Substitutions in a minibinder against a BIG2 domain-containing protein

The target is a BIG2 domain-containing protein from a Deltaproteobacteria bacterium.

Target sequence: MVPTLLWLALSGLAGCGDNEPPAPDRIALAPSILRVAAGASLEVAASYVGVDHTLTAATDVTWSIGDAVIAMVTPGAAGHATIRGIDAGTTTVTVAGQGIADAFTVTVTGP

Starting binder sequence: SPEEELRELVWRMVRVGVRAMKEIARKGGLSKEREIRRVRRKAAELAKAREVSERARRIESLLEALRRLGAEEIVREFLEYRRRFLAAVRR

Here is the predicted structure of the unmutated complex.
């Protein structure tokens, strides 16, 4: 009686609540500080960070840039992108996937 | 790779646009503000374009804005990058 009900409860939780993996908590970039000179390039890589602090490669993210005359973003290999500096200033790059999105400050340096 | 060449040329053309608006803003002051804003907008639109056909359309729009700005020397530099872009697309 009790063992059977406990087994069904665990199976029910697995079947009802666990048939989809939890969404990641946030996106992290490497490098975490996005600073690039005007006319130069910076390679970045995205990871999902779980609530348990595990990292997985964010191979399915999309990339967008706020002010495209300050910097450009070009997606590359899965989970990677190149940020190219255009003009001194600040903007943001937005990285989105698996139902979450995070924005990161991009600083372009110049004369 | 062919896509890397197209991206490089787009990036160079966007930078030409940014340089043009800054030079004219410094020399022309407020009298050219509308033309400068148009160049800025067209440069941003080109920088965001990912597909070849959209890039080509946005290159033409930025060229038109640069001609209206009156940056003749910059227009010549822009046309050289545009020529290389169109040649690369035809390959």
């Amino acid at each position: 009686m009790v063992p059977t009900l406990l087994w069904l409860a665990l199976s029910g939780l697995a079947g009802c609540g666990d048939n989809e993996p939890p969404a990641p908590d946030r996106i992290a970039l490497a490098p975490s500080i996005l600073r690039v000179a005007a006319g130069a390039s910076l390679e970045v890589a995205a990871s999902y960070v779980g609530v348990d602090h595990t990292l997985t490669a964010a191979t399915d993210v999309t990339w967008s840039i706020g002010d495209a005359v300050i910097a450009m973003v070009t997606p590359g290999a899965a989970g990677h992108a190149t940020i190219r500096g255009i003009d001194a200033g600040t903007t943001t790059v937005t990285v989105a996937g698996q139902g979450i999105a995070d924005a990161f400050t991009v600083t372009v340096t110049g004369p | 790779s062919p896509e890397e060449e197209l991206r490089e040329l787009v990036w160079r053309m966007v930078r030409v646009g940014v340089r043009a608006m800054k030079e004219i803003a410094r020399k022309g002051g407020l009298s050219k503000e509308r033309e400068i804003r148009r160049v800025r907008r067209k440069a941003a639109e080109l920088a965001k374009a990912r597909e070849v056909s959209e890039r080509a359309r946005r290159i033409e729009s930025l060229l038109e804005a640069l001609r209206r700005l009156g940056a003749e020397e910059i227009v010549r530099e822009f046309l050289e990058y545009r020529r290389r872009f169109l040649a690369a697309v035809r390959r």

All structures and effects on binding reported here are computed, and none is measured experimentally.

The first step, R50→N in the binder, is predicted to be beneficial. R50, in a loop, hydrogen-bonds to the backbone of target W63 and rests against target P75, whereas asparagine makes no consistent contact. Elsewhere, binder R15 gains a hydrogen bond to the backbone of target I86, and binder E8 loses its salt bridge with target R84. These mixed changes do not readily explain the gain. The N50 variant becomes the incumbent, the design on which further substitutions are made.

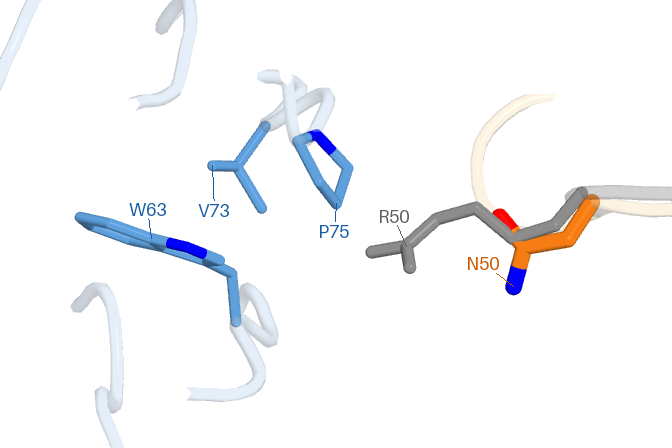
R50→N is shown with target W63, V73 and P75, with the old side chain in gray, the new one in orange and target residues in blue. These views use one predicted model apiece and draw its polar contacts as dashes; the discussion ignores those that don't recur across predictions.

With K22→A, predicted affinity falls sharply. In the incumbent, K22 of helix 1 lies against target D87 and forms a salt bridge with it. Alanine has neither the reach nor the charge to do so, and the variant cannot be placed reliably on the target. The charge pair therefore appears to be an important anchor, and K22 stays.

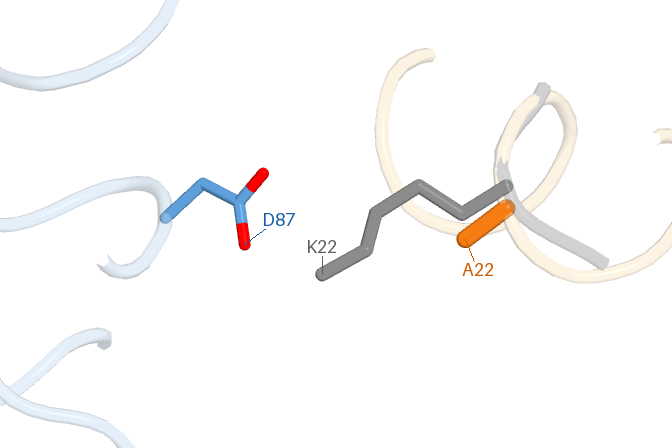
K22→A is overlaid on the earlier design's pose beside target D87.

The R40→H variant is predicted to bind more weakly. R40, in binder helix 2, forms a salt bridge with target D67 and contacts target V69. Histidine still touches V69 but offers D67 only a hydrogen bond, and its largely uncharged ring is probably a poorer partner for a carboxylate. Binder E8 regains its salt bridge with target R84, but binder W11 loses contact with target A40, and binder R15 no longer packs against target G39 and I86. R40 is retained.

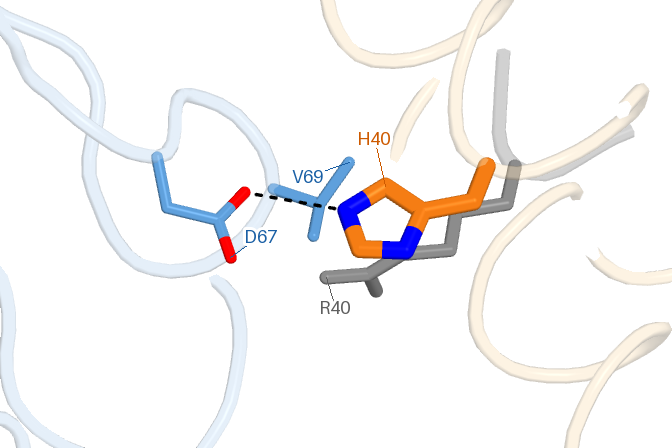
R40→H is shown with target D67 and V69.

The next step, R15→I + K48→R, raises predicted affinity. In helix 1, isoleucine gives up the arginine's contact with target G39 and its backbone hydrogen bond to target I86, but still packs against I86, a natural partner for a branched hydrocarbon. In helix 2, R48 keeps the lysine's contact with target A68 and adds hydrogen bonds to the backbone of target I65 and G66, as suits the multiple donors of a guanidinium group. This step alone cannot apportion the gain, and both substitutions enter the incumbent.

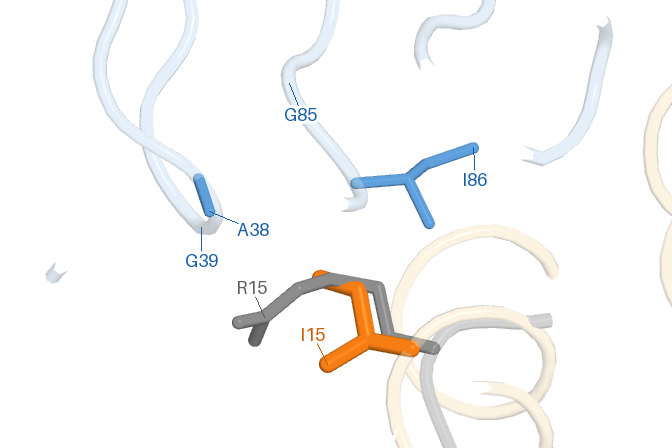
R15→I is shown with target A38, G39, G85 and I86.

R12→K is predicted to be neutral. The arginine, in binder helix 1, donates a hydrogen bond to the backbone of target G39, while lysine finds no lasting partner. That bond seems to contribute little, perhaps because water can replace it. The incumbent keeps R12.

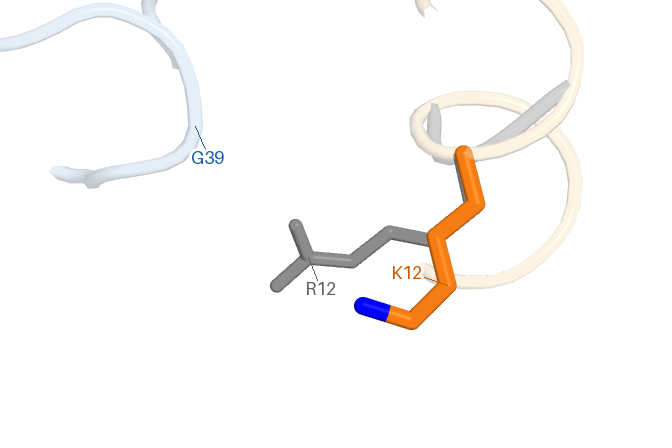
R12→K is shown beside target G39.

For R7→L + W11→F, both in helix 1, predicted affinity is essentially unchanged. Leucine contacts target T74 as the arginine does. Binder W11 lies against target G39, A40, M72 and R84 and hydrogen-bonds to the backbone of target G85. Phenylalanine, lacking the indole NH, loses that bond and also the A40 contact, but keeps the others and packs against target G85 and I86. Another aromatic ring may thus serve here, although the two substitutions could be offsetting each other. Neither is carried forward.

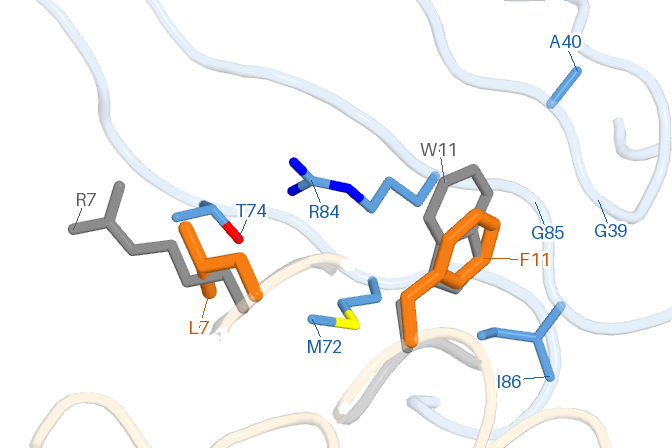
R7→L + W11→F is shown with target G39, A40, M72, T74, R84, G85 and I86.

The reversion N50→R is neutral by the model. Arginine recovers its hydrogen bond to the backbone of target W63 and its contact with target P75, to no net advantage. The earlier preference for asparagine is therefore not reproduced in a binder carrying I15 and R48, and the contacts do not show why. In neither comparison do these loop interactions appear necessary. N50 remains.

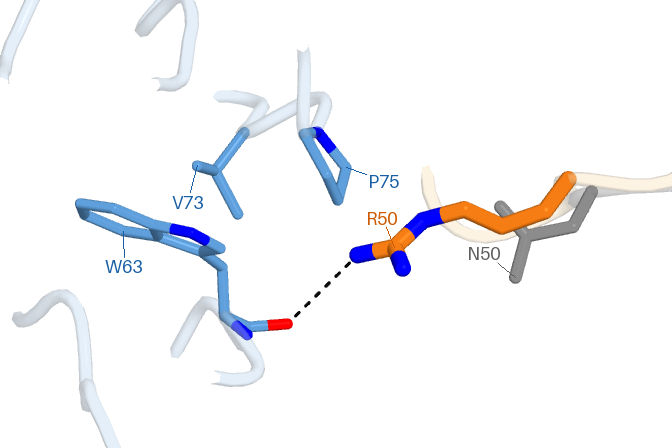
N50→R is shown with target W63, V73 and P75.

W11→Q + A43→L is predicted to be strongly deleterious. No dependable bound arrangement emerges, so only the old contacts offer clues. Glutamine removes the broad ring that covers target G39, A40, M72 and R84, while leucine adds bulk in helix 2 where A43 only grazes target V69. Lost packing, crowding or both could be responsible, and the pair is discarded.

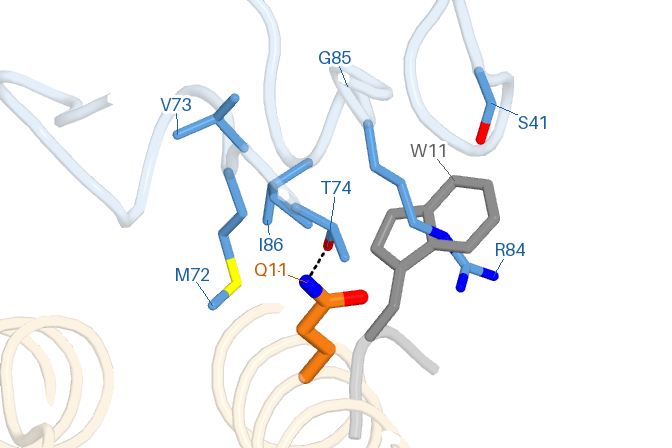
W11→Q is shown with target S41, M72, V73, T74, R84, G85 and I86.

After the reversion I15→R, the design is less likely to bind, by the model. Arginine again contacts target G39 and I86 and hydrogen-bonds to the I86 backbone. Because binder R48 is still present, this step isolates position 15 and supports a contribution from isoleucine to the earlier paired gain. Plausibly, holding a charged group against a nonpolar side chain costs more than the hydrogen bond returns. I15 is kept.

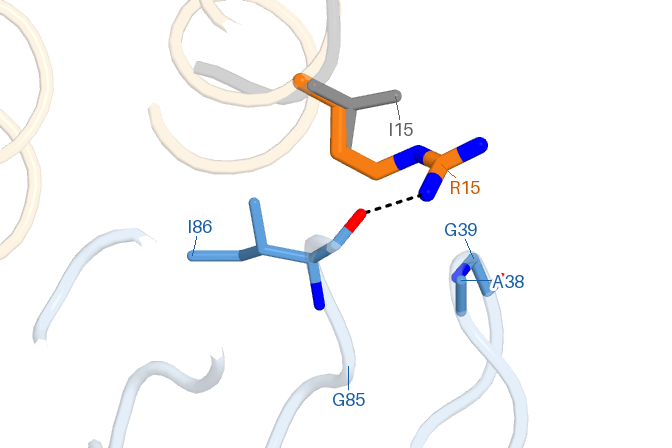
I15→R is shown with target A38, G39, G85 and I86.

The R7→I variant is predicted to bind more tightly. Both residues, near the start of helix 1, rest against target T74, so no new partner accounts for the difference. A compact, β-branched side chain may fit the threonine's methyl group with less loss of flexibility than arginine. Leucine at this position appears only together with W11→F, so it cannot be compared directly. I7 joins the incumbent.

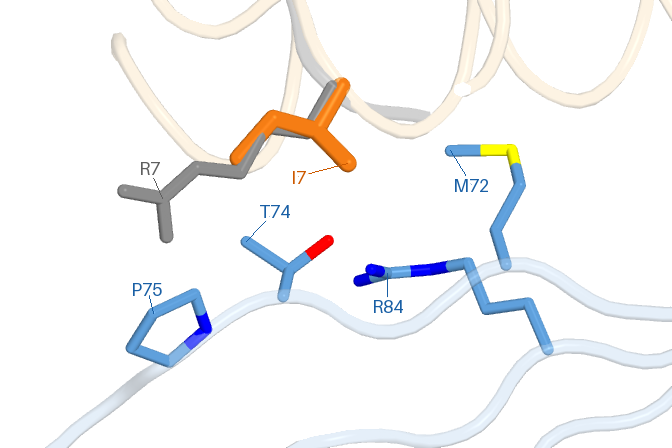
R7→I is shown with target M72, T74, P75 and R84.

Predicted affinity drops steeply with A47→E. The methyl group of A47, in binder helix 2, sits against target A68 and M72, and the glutamate variant has no well-defined placement on the target. A larger, charged side chain probably can neither fit nor stay solvated against this nonpolar patch. The substitution is not adopted.

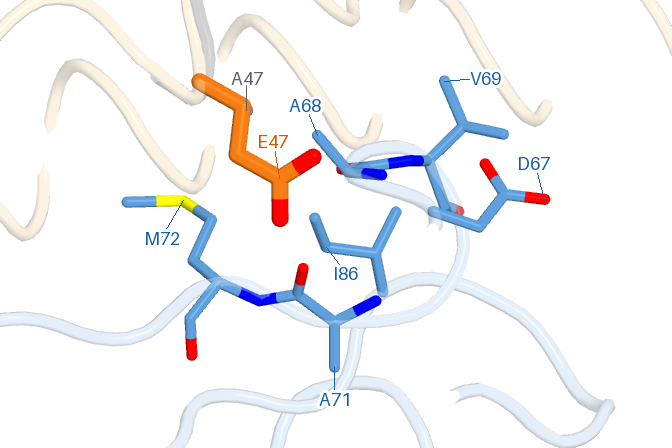
A47→E is overlaid on the earlier design's pose with target D67, A68, V69, A71, M72 and I86.

The combination K22→R + A44→G is predicted to be neutral. R22 preserves the salt bridge with target D87, though not the lysine's packing against it. In helix 2, G44 only brushes target A68 and V69, as the alanine does. Set beside K22→A, this suggests that a long, positive side chain is the main requirement at position 22, with the caveat that two residues change at once. The incumbent stands.

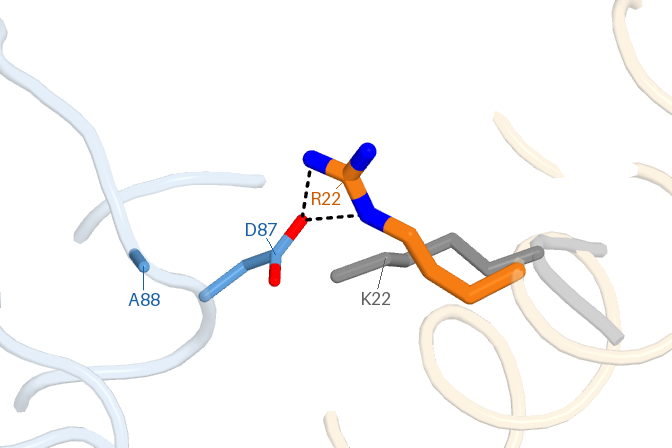
K22→R is shown with target D87 and A88.

A47→D makes the design far less likely to bind, by the model. The alanine's contacts with target A68 and M72 give way to a complex too uncertain to interpret. Aspartate is shorter than glutamate, but it still adds bulk and charge beside nonpolar side chains, which is the likely difficulty. A47 is retained.

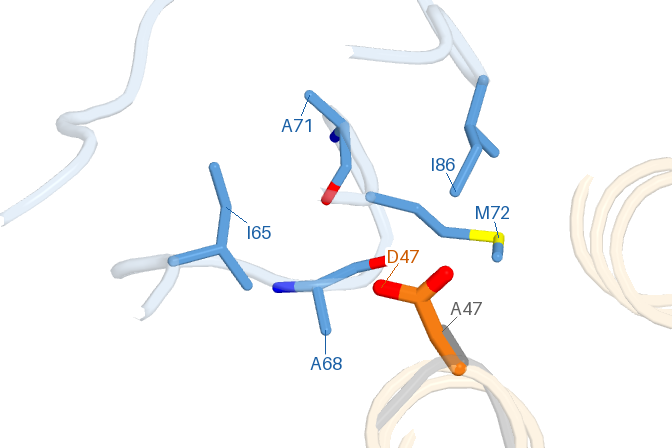
A47→D is overlaid on the earlier design's pose with target I65, A68, A71, M72 and I86.

With V18→A, the design is predicted to bind much more weakly. V18, in binder helix 1, fits against target V69, I86 and D87. Alanine no longer reaches V69 and makes only glancing contact with the other two. The valine's methyl groups appear to fill space that is important to the hydrophobic part of the interface, and V18 stays.

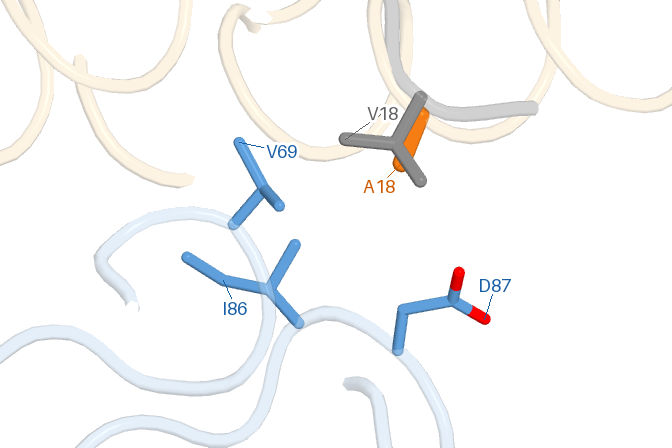
V18→A is shown with target V69, I86 and D87.

E8→R + A47→S produces a large fall in predicted affinity. The variant yields no trustworthy binding geometry. In the incumbent, E8 of helix 1 is in marginal contact with target R84, so arginine there could introduce repulsion, while serine would bring a hydroxyl to the nonpolar target A68 and M72. The two effects cannot be separated, and neither substitution is kept.

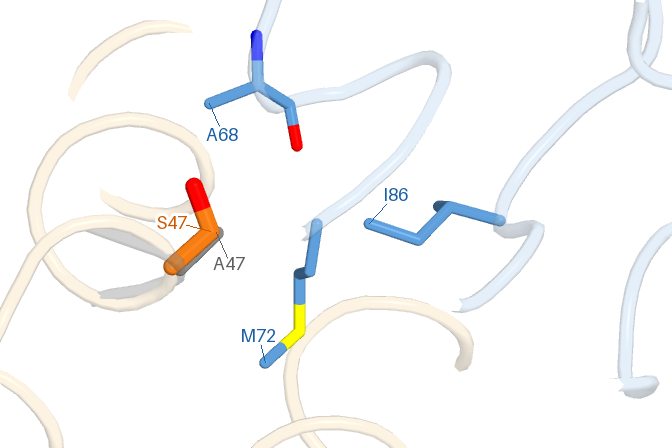
A47→S is overlaid on the earlier design's pose with target A68, M72 and I86.

A47→M is predicted to be strongly deleterious. Methionine maintains the contacts with target A68 and M72 and also reaches target I86, but binder W11 loses its contact with M72. The longer side chain seems to intrude on the tryptophan's packing. Together with the glutamate and aspartate results, this points to a size limit at position 47, even for a nonpolar residue. The incumbent is unchanged.

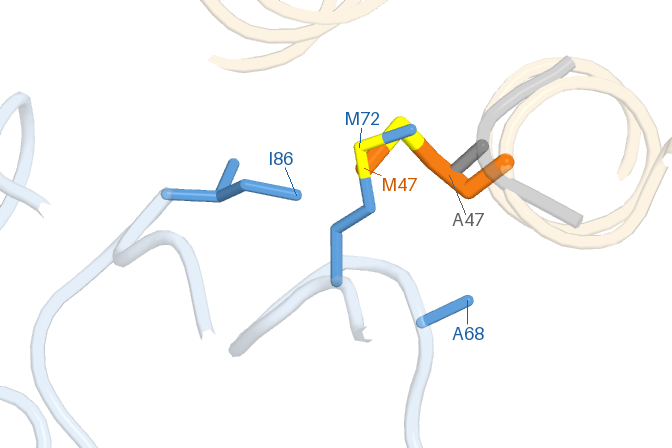
A47→M is shown with target A68, M72 and I86.

The best design overall carries R7→I + R15→I + K48→R + R50→N. It is predicted to bind much more tightly than the starting design, and its interface is modelled with confidence.

Final binder sequence: SPEEELIELVWRMVIVGVRAMKEIARKGGLSKEREIRRVRRKAAELARANEVSERARRIESLLEALRRLGAEEIVREFLEYRRRFLAAVRR

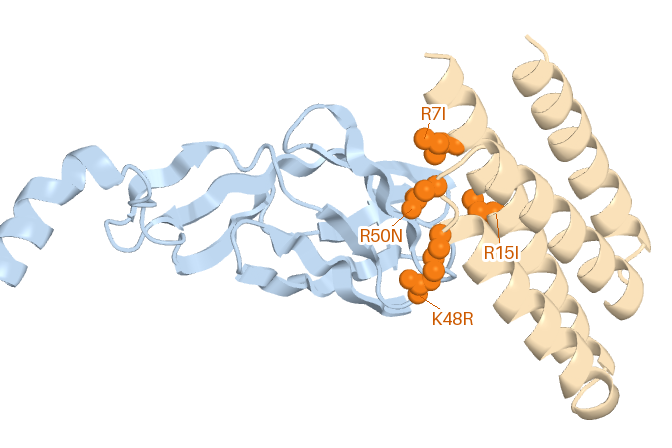
The whole final complex is shown with the target in pale blue, the binder in pale orange and the side chains that differ from the start as orange spheres.

The predictions favor a binder with a closely fitted nonpolar face supported by positive charges. On helix 1, this means I7 against target T74, a large aromatic residue at position 11 over target M72 and R84, and branched aliphatic residues at positions 14, 15 and 18 around target I86, although V14 is untested. On helix 2, it means alanine at position 47 against target A68 and M72. Lysine, or probably arginine, at position 22 pairs with target D87, and arginine at position 40 pairs with target D67. Binder R48 bonds to the backbone of target I65 and G66, though its separate contribution is unknown.

The predictions disfavor larger or charged residues at position 47, a smaller residue at 18, loss of the positive charge at 22 or 40, and a return to arginine at 7 or 15. Hydrogen bonds from binder positions 12, 15 and 50 to the target backbone bring no evident net benefit, so on this surface a well-matched side chain appears to matter more than an added contact.